# Shaping a minibinder for a bacterial transketolase domain protein

The target is a bacterial transketolase C-terminal domain-containing protein.

Target sequence: MPYLHRFYAPCDSASAFIAIRDMAACYGAHIIGIPRDNLPTLAKSDGTAVWGANDAFETVTAVRESEEAGLAILAFGAPAAIAVEASETLSASGIPVDVHVVNALPFDEGQLEALMERYPAGVVTVEDGLIGNAASGLRGFANIVASVPSDTPTDHVGIVDPRIAPAEGHYELWDHFGITTETLIKAVKSLG

Starting minibinder: QDATEILRDLLRDLLAKGEEREGSPPGESGPTITLRALSEEGENIRFTVRLKSGRVARLTLIRSEEFPNVFLIEGYVDPNSDADSSN

Every structure and outcome here comes from computer prediction of the binding interface, not from measurement.

## The binder's strands and an adjoining loop

What does N69V do to the starting design, our first template? The binder's loop residue N69 makes a backbone-to-backbone hydrogen bond with target R36 and also bonds to the backbone of target E168.

Predicted affinity holds about steady, so the template stays. V69 keeps the first bond and trades the second for packing against target L130 and H170, apparently an even exchange.

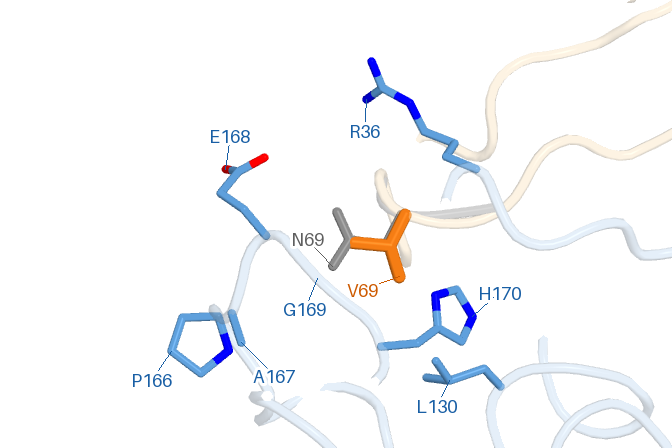
N69V near target R36, L130, E168 and H170, with the old side chain gray, the new one orange and target residues blue. The close-ups each come from a single predicted structure, whose polar contacts are dashed; the text goes by what most predictions agree on, which may be fewer bonds.

What happens when A57P, L59E and R63L arrive together? On the binder's fourth strand, A57 and L59 rest against target helix residues A24 and M23, respectively, while loop residue R63 lies near the similarly charged target R36.

Predicted affinity falls sharply, and the variant is dropped. It cannot be placed reliably on the target. Proline may disrupt the strand, and glutamate may put a charge in a greasy patch, but no single mutation can be blamed.

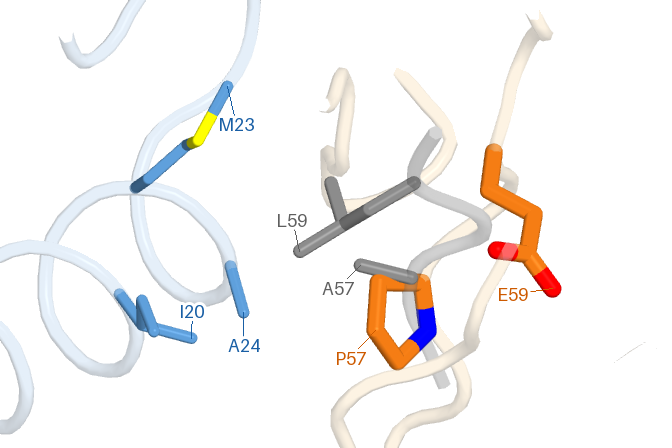
L59E and A57P laid onto the template's pose, beside target I20, M23 and A24.

How does F71D fare on the fifth strand? The binder's F71 lies against target R36 and pairs its backbone with target I34.

Predicted affinity rises, and this variant becomes the template. D71 preserves both contacts and adds a salt bridge to target R36, which also gains backbone hydrogen bonds with binder S64 and V70. A few contacts elsewhere disappear, but pairing the arginine with an opposite charge probably outweighs them.

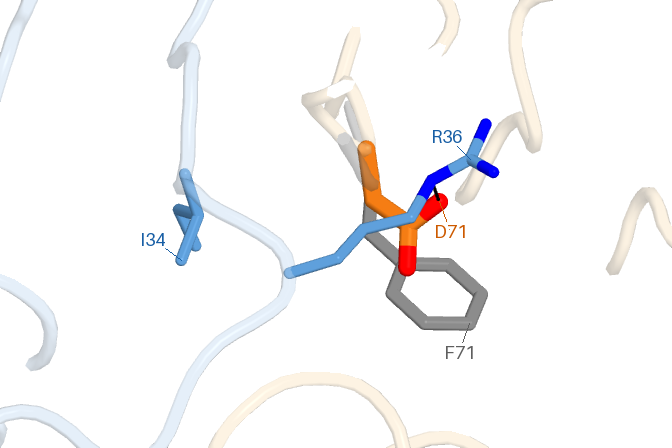
F71D with target I34 and R36.

## Loops around the interface

Does N69H make a difference? In the new template, binder N69 touches target L173 and still shares a backbone bond with target R36.

There is little change in predicted affinity, and the asparagine stays. Histidine makes the same two contacts. All three residues tried here keep the backbone bond, suggesting that the path of the chain matters more than the side chain.

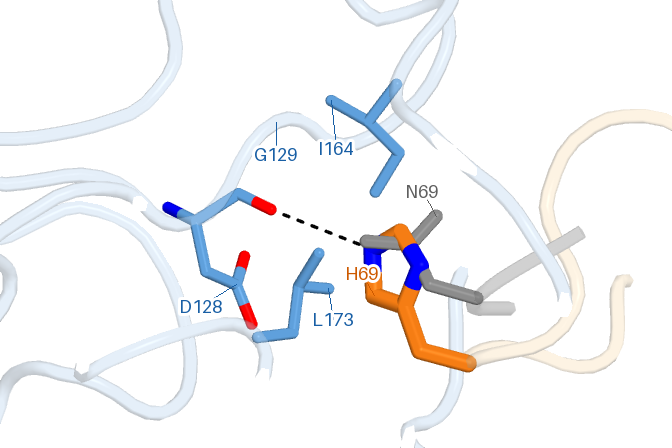
N69H among target D128, G129, I164 and L173.

What about D2Y, near the binder's N-terminus? D2 sits against target loop residues R36 and D37.

The variant comes out about level in predicted affinity and is not kept. Y2 leans on the same pair, so the aspartate's charge seems dispensable, and the ring finds no new partner.

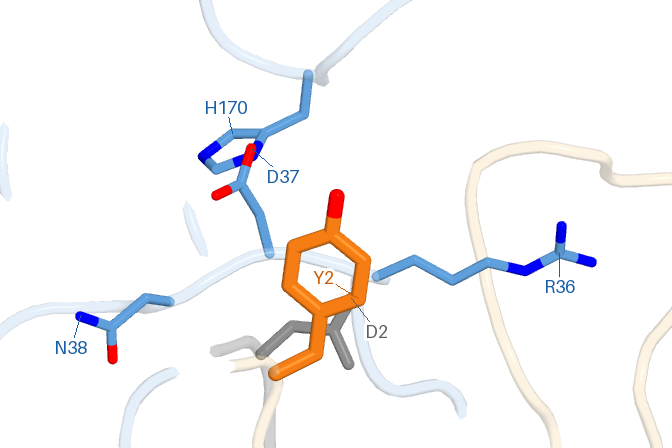
D2Y near target R36, D37, N38 and H170.

How does the binder respond to D78N? D78, in the loop after the fifth strand, only grazes target Y27.

Predicted affinity hardly moves, leaving the template as it is. N78 is just as marginal a contact, probably too peripheral for the lost charge to matter.

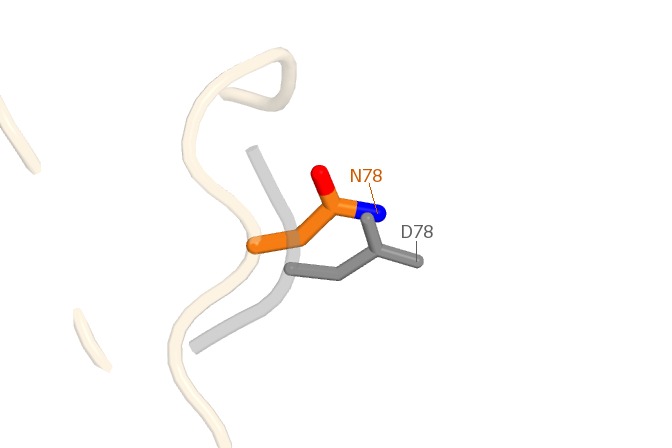
D78N, with no target residue close enough to be drawn.

What comes of reversing a charge with E66K? The binder's loop residue E66 just brushes target A135.

The reversal leaves predicted affinity essentially unchanged and is set aside. K66 has no lasting contact with the target, so either charge probably deals mostly with water.

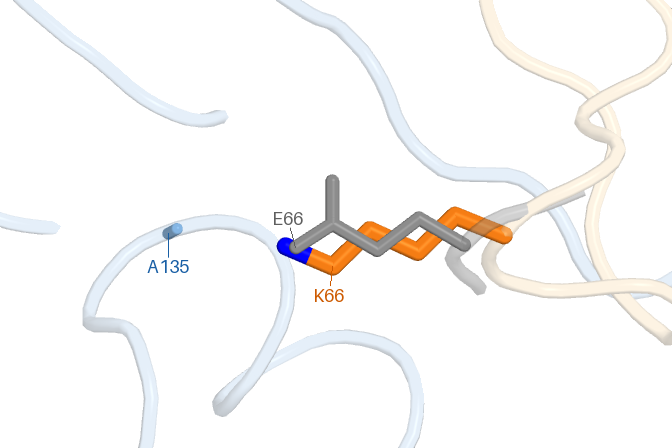
E66K beside target A135.

What does R63Q do? The binder's R63 packs against target R36, bringing two positive charges close together.

Predicted affinity falls, so arginine stays. Q63 still touches target R36 and removes the apparent repulsion. Elsewhere, binder V70 loses contact with target L130 while binder I33 gains target R21, but the same exchange accompanies D78N at no evident cost. The contacts do not explain this result.

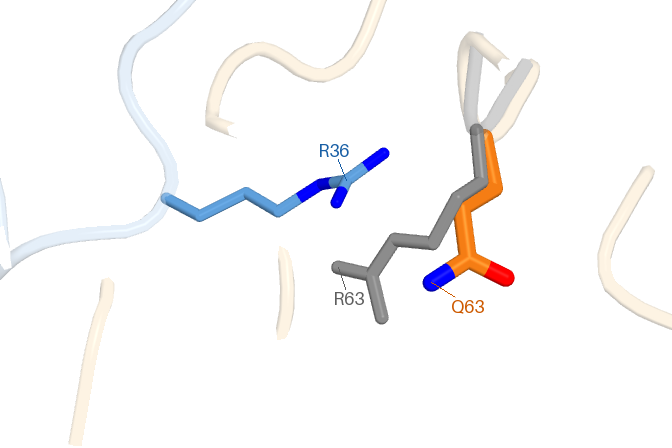
R63Q next to target R36.

## The target's helix and the stretch from I34 to R36

What is the effect of A57F? The methyl group of binder A57 points from the fourth strand onto target A24.

A steep fall in predicted affinity rules this variant out. F57 reaches target M23 as well as A24, but the binder shifts: its D2 leaves target R36 and D37, and its T4 leaves target I34. The ring likely needs more room than the helix allows, disturbing contacts well beyond its own.

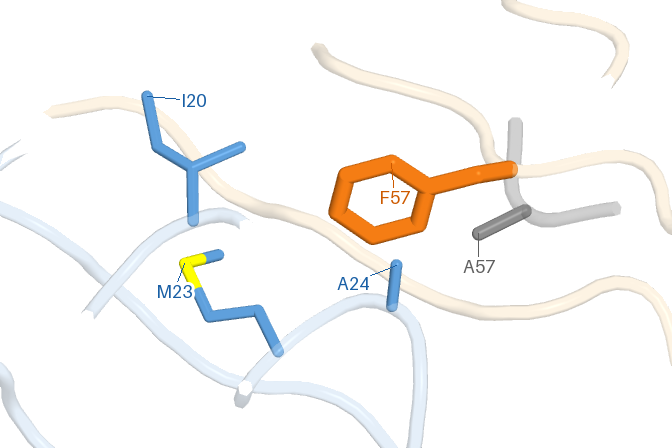
A57F against target I20, M23 and A24.

How does T4A play out in the binder's first helix? T4 rests on target I34.

This mutation raises predicted affinity and joins the template. A4 still touches target I34, adds packing on target R36 and forms a backbone-to-backbone hydrogen bond with target P35. The smaller side chain plausibly lets the two main chains approach. The gain comes even though binder S64 and V70 lose their bonds to target R36.

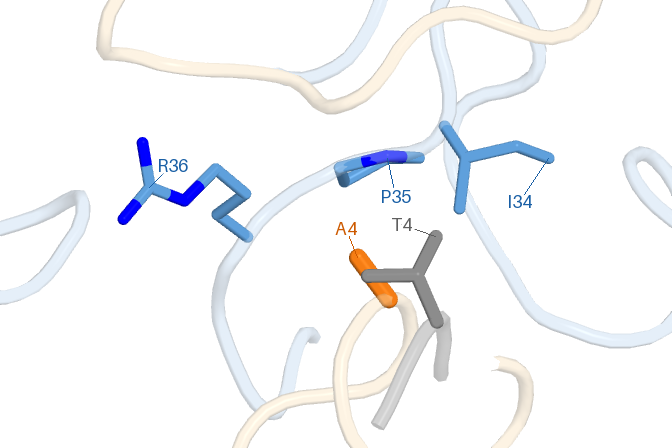
T4A with target I34, P35 and R36.

Does T32S matter? The binder's loop residue T32 touches F17 on the target helix.

Predicted affinity stays much the same, and threonine is retained. Serine, one methyl group smaller, makes no consistent target contact, which suggests that this bit of packing contributes little.

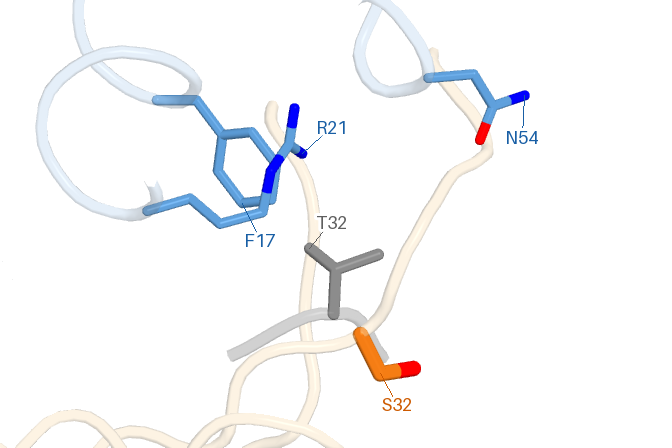
T32S near target F17, R21 and N54.

What follows from A4I? The binder's A4 nestles against target I34 and R36, with its backbone bonded to target P35.

With isoleucine, predicted affinity falls, so the template keeps alanine. I4 touches only target I34, and the bond to target P35 is gone, although binder S64 and V70 regain theirs to target R36. This mirrors threonine. Both residues branch at the beta carbon, and that bulk probably holds the backbones apart.

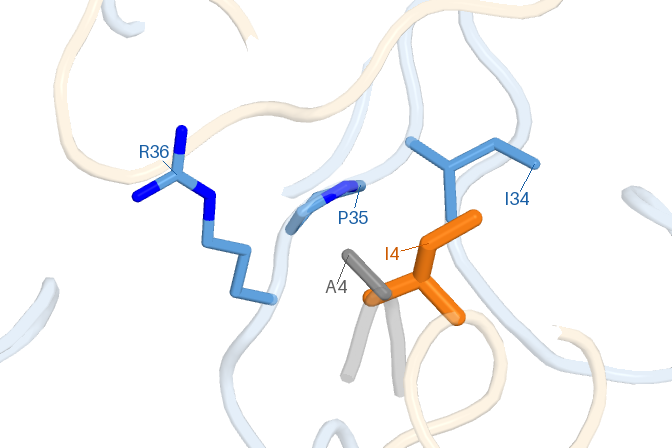
A4I with target I34, P35 and R36.

Where does D2S lead? The binder's D2 still lies against target R36 and D37.

Predicted affinity rises, making this variant the template. S2 keeps both contacts and hydrogen bonds to the backbone of target R36, while binder S64 and V70 recover their bonds to that residue. Tyrosine also removes the charge here, without benefit in an earlier template, so serine's small size and well-placed hydroxyl are the likelier explanation.

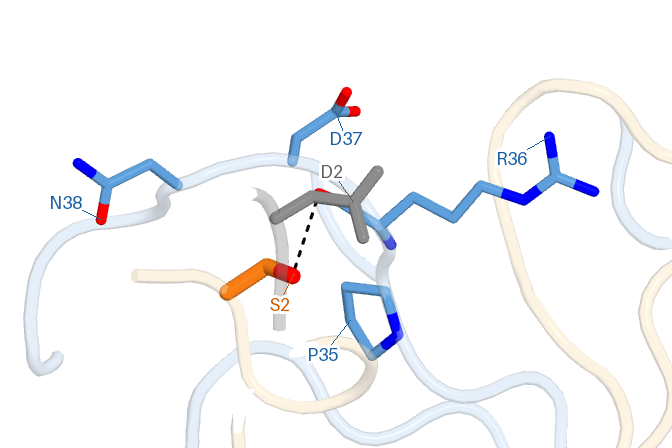
D2S alongside target P35, R36, D37 and N38.

## The rim of the interface

What does P25M change? The binder's loop residue P25 touches target F17 and A53.

The result is a near tie in predicted affinity, and proline stays. M25 lies along target S13, A14 and F17 but gives up target A53, seemingly swapping one modest patch for another.

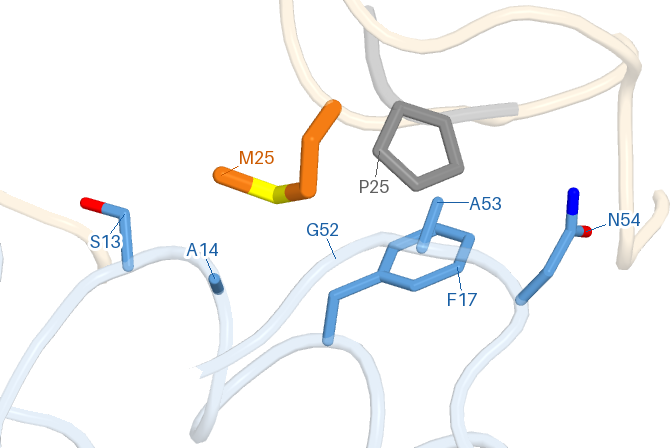
P25M near target S13, A14, F17 and A53.

How do G23V, E28Y and Y76Q work in combination? In the binder, first-strand G23 skims target F17, loop residue E28 touches and hydrogen bonds to target N54, and fifth-strand Y76 rests on target G28 and A29.

Together they raise predicted affinity, and all three are carried forward. V23 still only skims target F17, Y28 has no stable target partner, and Q76 replaces the ring's packing with a hydrogen bond to target Y3. Binder L51 also picks up target R21. The new bond may help, but no variant separates the three contributions.

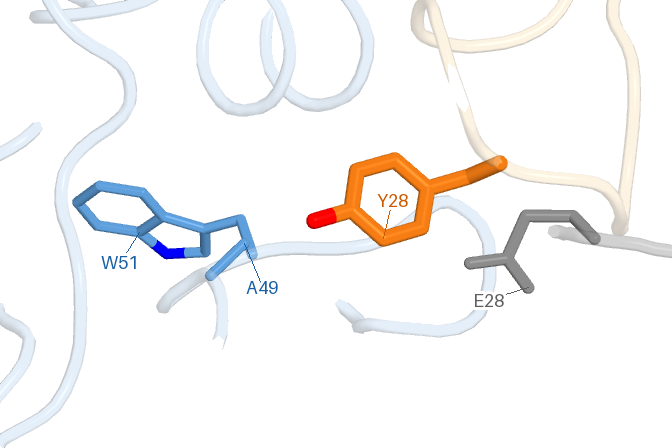
E28Y near target A49 and W51, with the previous template laid onto the new pose.

## The interface as a whole

The best design carries D2S, T4A, G23V, E28Y, F71D and Y76Q, and its predicted affinity is far above that of the start.

Final sequence: QSAAEILRDLLRDLLAKGEEREVSPPGYSGPTITLRALSEEGENIRFTVRLKSGRVARLTLIRSEEFPNVDLIEGQVDPNSDADSSN

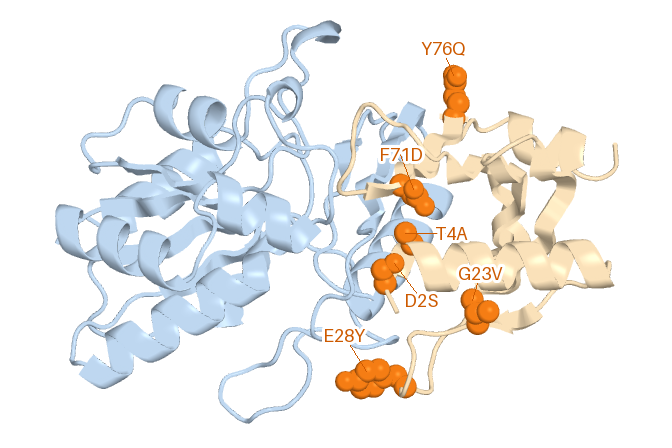
The final complex, with the target pale blue, the binder pale orange and side chains that differ from the start as orange spheres.

The predictions favor a binder that pairs its backbone with the target's strand and the loop beyond it. Binder positions 69, 71, 73, 75 and 77 bond to target R36, I34, I32, H30 and G28, respectively. Beside this ladder, the binder's hydrophobic I33, V49, L51, A57, L59 and I73 cover the target helix from F17 to A25, and binder R55 hydrogen bonds to target A25 and Y27. Most of these positions go untested, so their importance is inferred from the modelled structure.

The clearest predicted preferences gather around target R36: an acidic side chain at binder position 71, a small hydroxyl-bearing one at 2, alanine at 4 and, despite its charge, arginine over glutamine at 63. Position 57 appears to need a small residue, while 25, 32, 66, 69 and 78 tolerate the substitutions tried. V23, Y28 and Q76 are supported only as a set. The predictions argue against beta branching at position 4, a bulky ring at 57, and the combination of A57P, L59E and R63L.